A tyrosine on a loop marks this site on adenine phosphoribosyltransferase from Alphaproteobacteria, an enzyme that recycles adenine into AMP. The binder is a helical miniprotein of 69 residues. Every structure and every effect on binding described here comes from computational prediction, not measurement.

Target sequence: MNILNSIRIVPDFPKPGINFYDIATLLADPAAWRETIGQMRERIESYRPDMLMGIESRGFLVAAPLAMEMGVGFGMIRKKGKLPGKTLSHKYDLEYGSDVIELQPDLIPQGSNIVLVDDLLATGGTMSAAAKLIEQAGSKVSAGACIIELDGLGGRAKLPCPFEALFSCPA

Starting binder: SKEDREMAERMIRALRRMEEAVAEMGSAPELLRQLRALRRAIENGEFSSEIVEKYARLRRKYARLIYPR

Computed backbone of the complex, before any changes:
């Protein structure tokens, strides 16, 4: 298994002292990318999702092919004002400031079982807020899933659901 | 010791870089104050397990500012 070796680490990006885990090199490698989606499916299939929800924007890149692999639909969670039509919104606090995320509730069957998908879990603020938003829409979040989990930022502990990651990496 | 001095020097360099980034953003003035205070303490010769733990806490606050999700 060489998936992690296909992820470029860019030091001091976007700010000094931070490691950026650049999945662009993984996305560009067809064998590594196919293997990644296969392993993600293996991690989450026991949760029996009816639908995946991807968190913008890199979470879409993971959720869409994963949903196709699993034979389920995929929905989007985006920042305020990015989705058309009737939306459901949830405001949440950040370390400094706040943000708002939205979904289109008419796309989510009532009482459906959802797995949340992103490329990376850091602080867990966005994924935790996404889980609350899905519950407000009348559905359940059985798990969150990412390619990478960053150590030491408390992200996993913040989530109100089980969490799966292919790799744990230093922040 | 030599190892402590080298670690302190690395921490000072990291703190200066974090200070510059936080100052440029302008959104976290209390974090900036804390980073500066810690850097000055280390420059004045303070180096202990308490200093290392404070560095780890401030590093996590910085990472949480940069990694918002």
């Amino acid at each position: 298994m060489n998936i992690l070796n296909s992820i470029r680490i860019v030091p001091d990006f976007p700010k000094p002292g931070i490691n950026f885990y650049d999945i662009a090199t993984l996305l560009a490698d067809p064998a590594a990318w196919r293997e990644t989606i296969g392993q993600m499916r293996e991690r989450i299939e026991s949760y029996r999702p009816d639908m995946l929800m991807g968190i913008e924007s890199r979470g879409f890149l993971v959720a869409a092919p994963l949903a196709m692999e699993m034979g389920v639909g995929f929905g989007m969670i985006r920042k305020k004002g990015k989705l058309p039509g009737k939306t459901l919104s949830h405001k949440y606090d950040l370390e400094y400031g706040s943000d708002v995320i939205e979904l289109q509730p008419d796309l989510i069957p009532q009482g459906s079982n959802i797995v949340l998908v992103d490329d990376l879990l850091a602080t867990g603020g966005t994924m935790s807020a996404a889980a609350k938003l899905i519950e407000q829409a009348g559905s359940k979040v059985s798990a969150g899933a990412c390619i990478i989990e960053l150590d030491g930022l408390g992200g996993r502990a913040k989530l109100p659901c089980p969490f799966e990651a292919l790799f744990s990496c230093p922040a | 010791s030599k190892e402590d001095r080298e670690m302190a020097e690395r921490m000072i360099r990291a703190l200066r870089r974090m200070e510059e980034a936080v100052a440029e953003m302008g959104s976290a003035p209390e974090l900036l104050r804390q980073l500066r205070a810690l850097r000055r303490a280390i420059e004045n010769g303070e180096f202990s397990s308490e200093i290392v733990e404070k560095y780890a806490r401030l590093r996590r606050k910085y990472a949480r500012l940069i990694y918002p999700r």

That tyrosine is Tyr96, and the binder's Ala28 and Leu65 rest against it. The binder's first and third helices meet the target loop from Pro14 to Ile18, while its C-terminal end reaches the target's Ala122, Thr123, Leu150 and Leu153. Each mutant is made from, and compared with, the best design so far, called the parent.

The first mutant is S27V/R69Q. Binder Ser27 grazes target Tyr96, and binder Arg69 forms salt bridges with the target's Asp118 and Asp119 but lies near its Arg58. The pair is predicted to be helpful and is carried forward. Gln69 hydrogen-bonds to target Asp119 and the Leu120 backbone, while Val27 still only grazes the tyrosine. Relief of repulsion between the arginines may contribute, though neither substitution is tested alone.

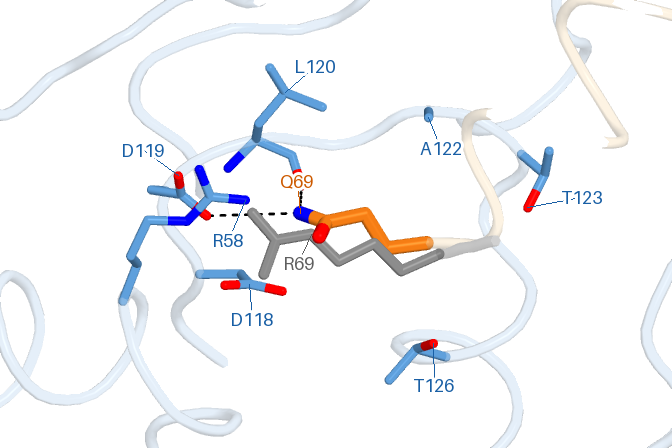
R69Q, with the old side chain gray, the new one orange, and target residues including Arg58, Asp118 and Asp119 blue. Here and below, any dashes link polar atoms that lie close in one sampled model; the discussion ignores those that don't recur across predictions.

L31Y/Y62H/L65E/Y67F changes two leucines near target Tyr96 and two tyrosines that touch target Ile18 and hydrogen-bond to the backbone at Pro16 and Asn19. It is predicted to be very harmful, and no reliable binding pose emerges. Lost hydrogen bonds or a new charge at a nonpolar contact could be responsible.

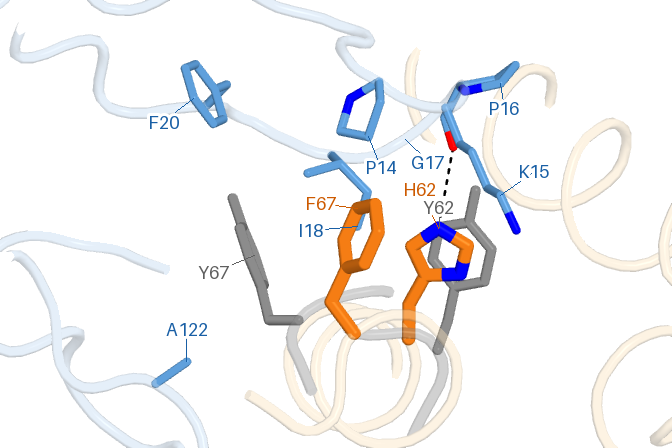
Y67F and Y62H near target Pro16, Ile18 and Ala122.

In R17V/M25R/L31A, the old arginine pairs with target Asp12, the methionine lies against target Lys15, and the leucine brushes target Tyr96. The predicted effect is again very harmful, with no convincing placement of the binder. One possibility is that the new Arg25 repels that lysine.

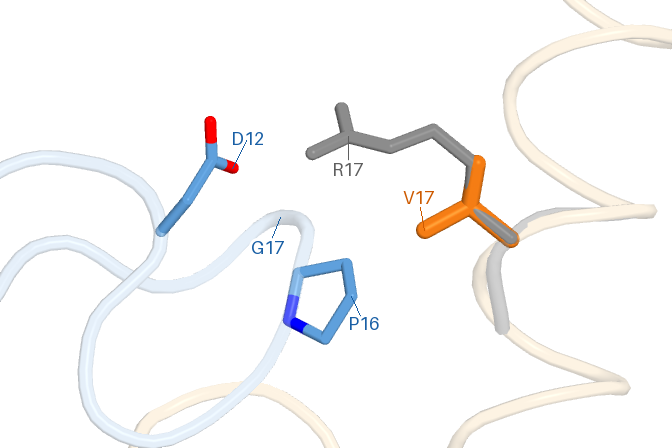
R17V laid onto the parent's pose, beside target Asp12, Pro16 and Gly17.

Y62R/Y67R replaces both tyrosines next to target Ile18, the second of which also contacts target Ala122, Leu150 and Leu153. This too is predicted to be strongly harmful. The complex is left undefined, plausibly because flexible, charged side chains stand in poorly for rings on a largely nonpolar surface.

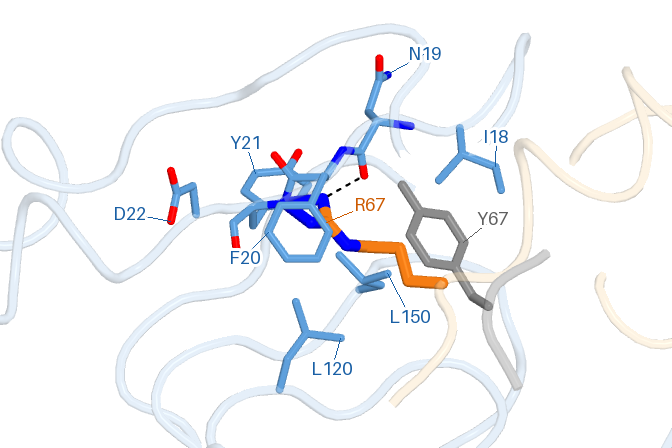
Y67R among target Ile18, Asn19, Phe20 and Leu150.

Consider A28Y/R60T/R64F/I66Q. In the parent, these positions respectively touch the target's Tyr96, bond to its Gly152 backbone, form a salt bridge with its Glu95, and cover its Pro14, Lys15 and Ile18. The combination is predicted to be severely harmful. With no trustworthy pose, crowding at binder position 28 and lost nonpolar contact at 66 remain guesses.

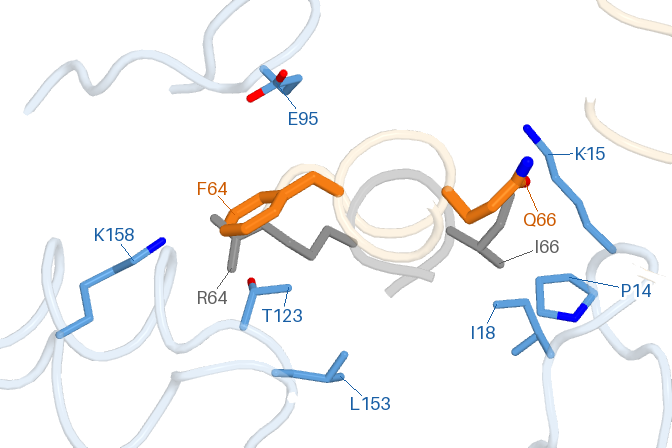
R64F and I66Q with target Pro14, Lys15, Ile18 and Glu95.

A63V alters a third-helix alanine that scarcely reaches target Ile18 and Leu153. The substitution is predicted to be helpful and joins the parent. Val63 now packs against both residues, suggesting that its extra methyl groups fill a hydrophobic gap. The gain comes even though binder Tyr67 loses its hydrogen bond to target Asn19 and its contact with Leu153.

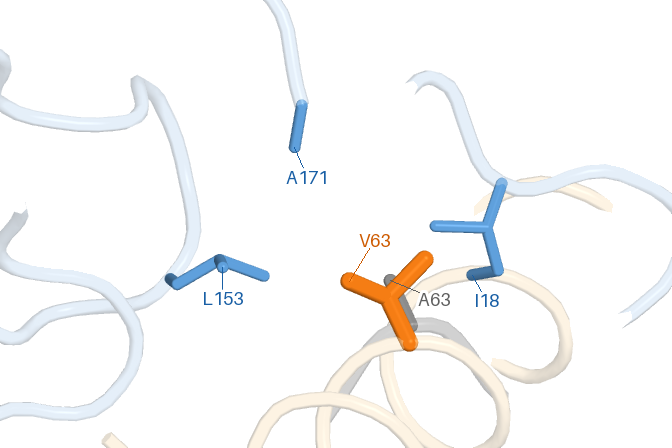
A63V beside target Ile18, Leu153 and Ala171.

R17G/P68S removes the arginine paired with target Asp12 and a tail proline whose backbone bonds to target Thr123. Together they are predicted to be helpful, and both are kept. The new glycine only skims target Pro16, and the serine only skims target Leu94 and Glu95. Other contacts disappear too, including the salt bridge from binder Arg64, so the contacts do not explain the gain.

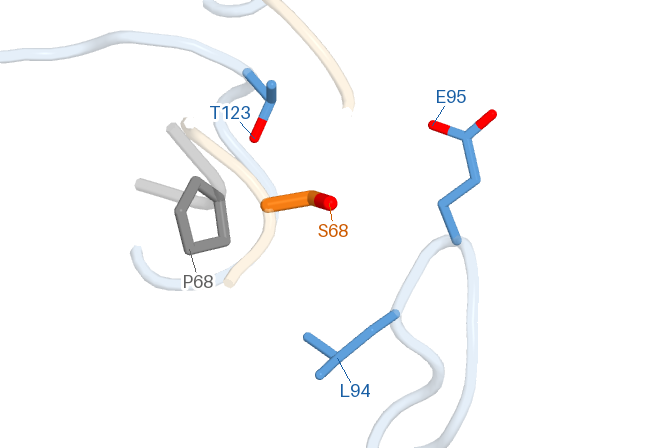
P68S near target Leu94, Glu95 and Thr123.

A21V enlarges a first-helix alanine lying against target Lys15. It is predicted to be harmless but brings no gain, so the parent stays. Valine touches target Pro16 as well, a reminder that added contact need not improve a design.

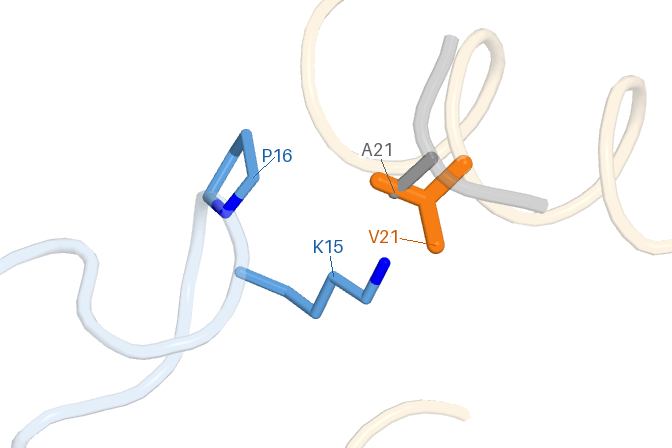
A21V with target Lys15 and Pro16.

R60V/R64H/L65A reworks the third helix. Arg60 now hardly touches the target, Arg64 meets target Thr123 and the Leu153 backbone, and Leu65 rests on target Tyr96. Predicted to be helpful, this mutant becomes the parent. His64 hydrogen-bonds to target Glu95 and packs against Thr123 and Leu153, while Ala65 keeps the tyrosine contact. Binder Met25 also reaches that tyrosine and binder Ser68 bonds to its backbone, so smaller side chains may let this target loop settle closer.

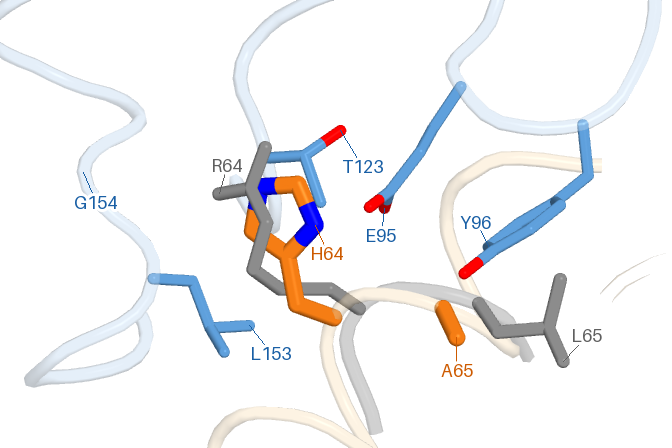
R64H and L65A with target Glu95, Tyr96, Thr123 and Leu153.

Next is G17S/A28K/R59F/Y67F. Binder Gly17 grazes target Pro16, Ala28 touches target Tyr96, Arg59 bonds to the backbone of target Gly17 and Ala171, and Tyr67 lies on target Ala122 and Leu150. The set is predicted to be very harmful and yields no dependable pose. Phenylalanine cannot make the arginine's hydrogen bonds, which is one of several possible causes.

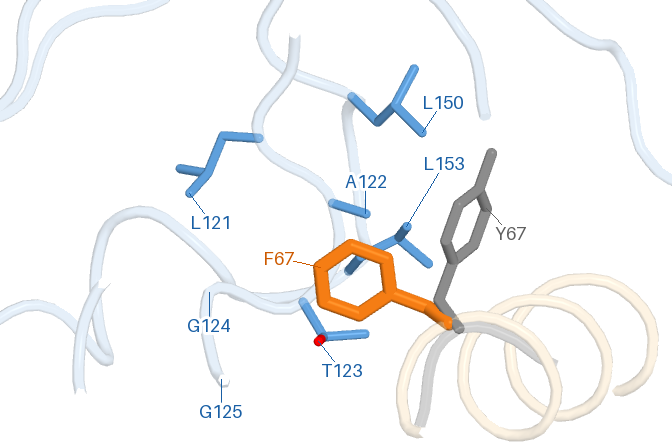
Y67F laid onto the parent's pose, near target Ala122, Leu150 and Leu153.

A28T/Y62I/V63S/Q69H changes the alanine on target Tyr96, the tyrosine bonded to target Pro16, the valine against target Ile18 and Leu153, and a terminal glutamine that by now makes little contact. A strongly harmful effect is predicted, and the binder's position becomes uncertain. Serine probably undoes the packing that valine supplies, but the other substitutions may matter as much.

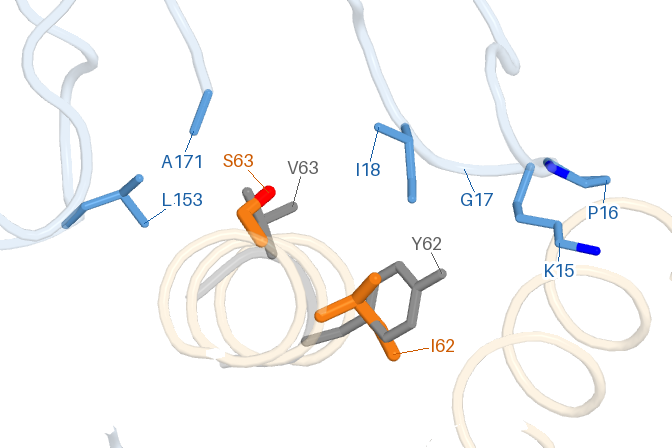
Y62I and V63S beside target Pro16, Ile18 and Leu153.

In M18F/E24N/V27I, the methionine starts at the edge of target Pro16, the glutamate pairs with target Lys15, and the valine touches target Tyr96. The mutant is predicted to be harmless, about level with the parent, and is not adopted. Phe18 stays peripheral, Ile27 keeps the tyrosine contact, and Asn24 gives up the salt bridge, which therefore seems dispensable.

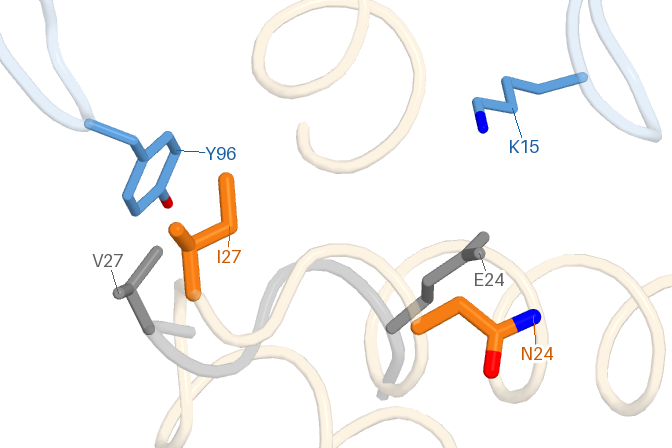
V27I and E24N with target Lys15 and Tyr96.

A21F/M25L/S68R/Q69W alters the first helix and the tail. Ala21 and Gln69 make only glancing contact, Met25 lies on target Tyr96, and Ser68 pairs backbone to backbone with target Glu95 and Tyr96. The result is predicted to be severely harmful. No clear pose is available, though three much larger side chains may simply not fit.

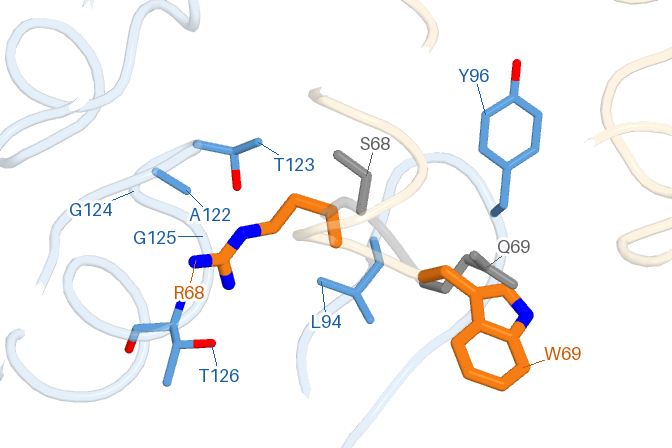
S68R and Q69W laid onto the parent's pose, near target Leu94, Tyr96 and Thr123.

A65E/Q69M replaces the third-helix alanine against target Tyr96 and the loosely placed terminal glutamine. It is predicted to be harmful. Glu65 gains a hydrogen bond to the tyrosine but sits near target Glu95, and binder His64 and Ser68 lose hydrogen bonds to this loop. Repulsion between the glutamates is a likely contributor, while Met69 makes little contact.

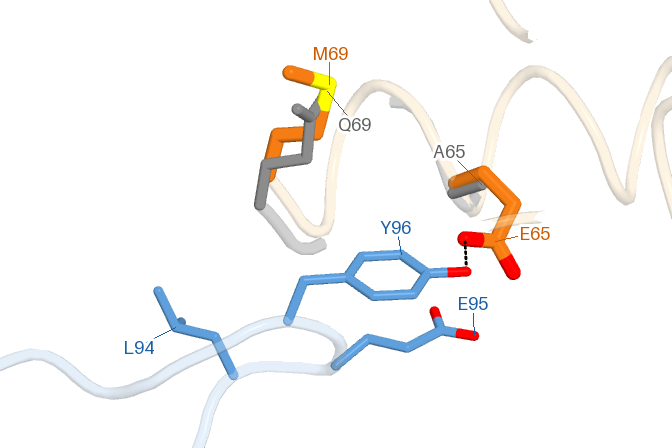
A65E and Q69M with target Leu94, Glu95 and Tyr96.

V27S/A28N/R59Y/H64Y changes two loop residues on target Tyr96, along with the arginine bonded to target Gly17 and Ala171 and the histidine bonded to target Glu95. These are predicted to be very harmful together, leaving no credible pose. Polar side chains may suit the tyrosine ring poorly, or the new rings may crowd the interface.

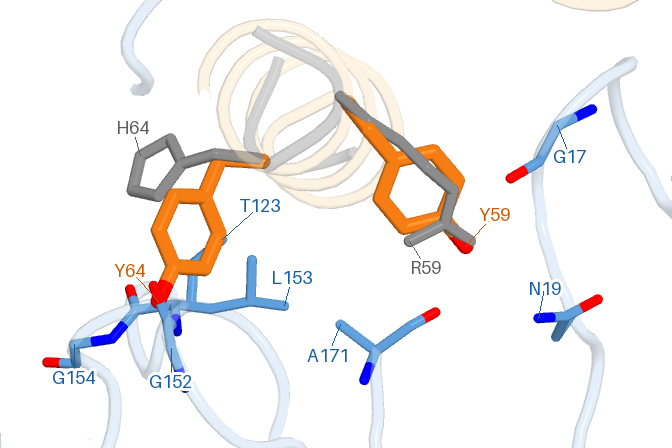
R59Y and H64Y laid onto the parent's pose, near target Gly17, Leu153 and Ala171.

Now take M7L/H64R/A65L/I66W. Met7 has no steady target contact, His64 bonds to target Glu95, Ala65 touches target Tyr96, and Ile66 meets target Lys15 and Ile18. The mutant is predicted to be harmful. Trp66 adds target Pro14, but Arg64 lacks the glutamate bond, and binder Met25, Val63 and Ser68 all lose packing. The added bulk perhaps holds these neighbors away.

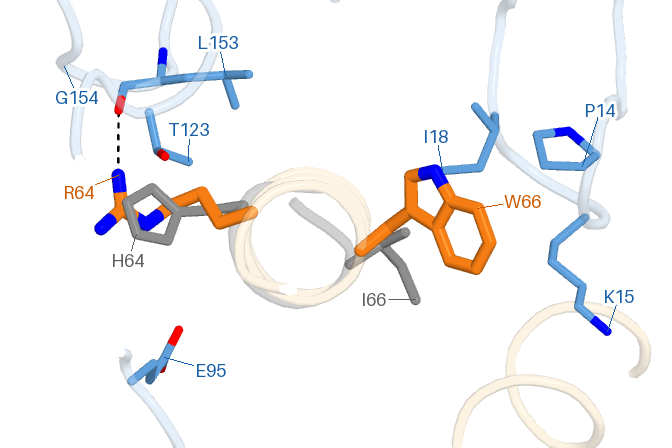
H64R and I66W with target Pro14, Ile18, Glu95 and Leu153.

G17A/V27I/V63I/Q69E enlarges the glycine near target Pro16, the valine on target Tyr96 and the valine on target Ile18 and Leu153, and makes the lightly engaged last residue acidic. The changes are predicted to be strongly harmful. All three enlarged residues pack against those partners, yet binder Met25 leaves the tyrosine and binder His64 loses target Glu95. Overfilling at position 63 or the added charge could be involved; the contacts alone do not explain so large a loss.

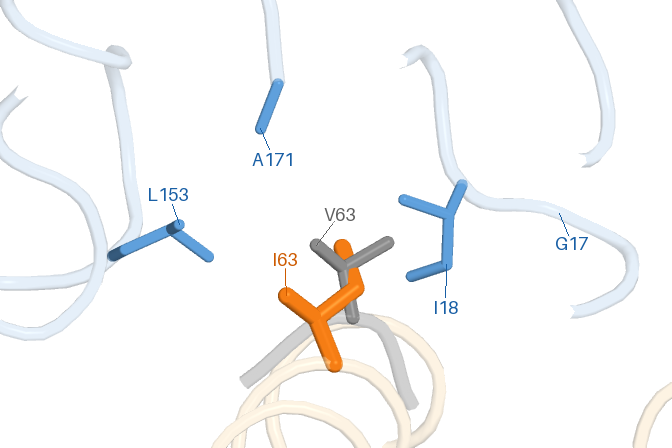
V63I beside target Gly17, Ile18, Leu153 and Ala171.

In A21V/R59H/H64R/I66Y, the old alanine brushes target Pro16, the arginine bonds to target Gly17 and Ala171, the histidine bonds to target Glu95, and the isoleucine touches target Lys15 and Ile18. This combination is predicted to be helpful and is kept. Tyr66 spans target Pro14, Lys15 and Ile18, and Val21 meets target Lys15 and Pro16. His59 retains the bond to target Gly17, while Arg64 bonds to the backbone of target Gly152. Fuller coverage of the proline-containing loop may explain the gain, although A21V alone is neutral on an earlier parent and no single substitution can take the credit.

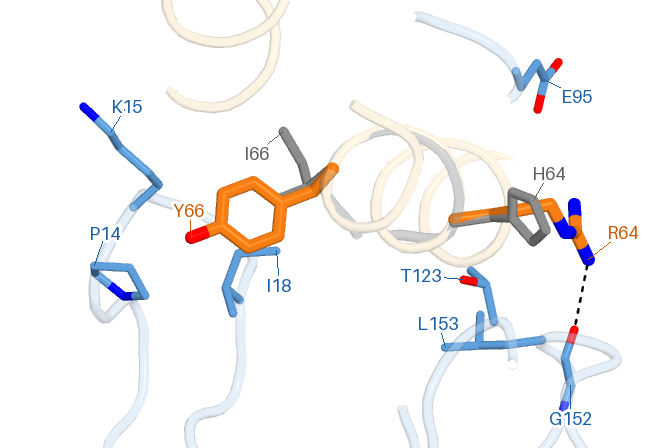
H64R and I66Y with target Pro14, Lys15, Ile18, Glu95 and Gly152.

This last mutant is the best overall and is predicted to be far better than the start, with a confidently modelled interface. It carries R17G/A21V/S27V/R59H/R60V/A63V/L65A/I66Y/P68S/R69Q, position 64 having returned to arginine.

Final binder: SKEDREMAERMIRALRGMEEVVAEMGVAPELLRQLRALRRAIENGEFSSEIVEKYARLHVKYVRAYYSQ

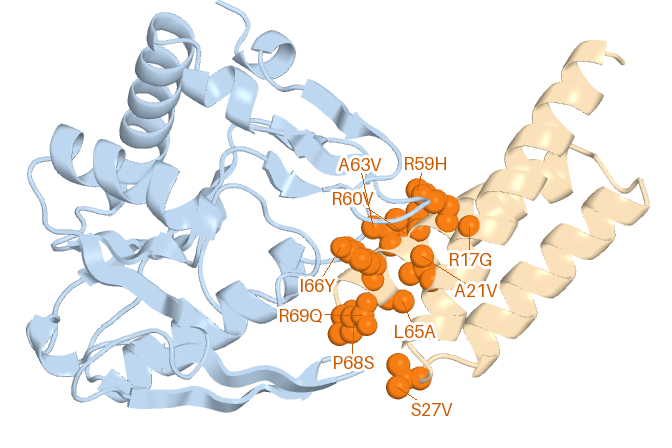
The final complex, with the target pale blue, the binder pale orange, and side chains that differ from the start as orange spheres.

The predictions favor a binder that covers the target's Pro14 to Ile18 loop with tyrosines at positions 62 and 66, and offers its backbone hydrogen bonds from 62 and from histidine or arginine at 59. They favor valine at 63 against target Ile18 and Leu153, the only gain traced to a single substitution, and tyrosine at 67 against target Ala122 and Leu150. Around target Tyr96, they favor nonpolar side chains, with methionine at 25, valine at 27 and alanines at 28 and 65, supported by a backbone hydrogen bond from Ser68. Position 64 accommodates histidine or arginine as a hydrogen-bonding partner, and neutral glutamine suits 69.

The predictions disfavor mutants that replace binder Tyr62 or Tyr67, enlarge Ala28, load the tail with bulky residues, or put an acid beside target Glu95. Each of these warnings comes from substitutions made in combination, so each is less certain for any one position.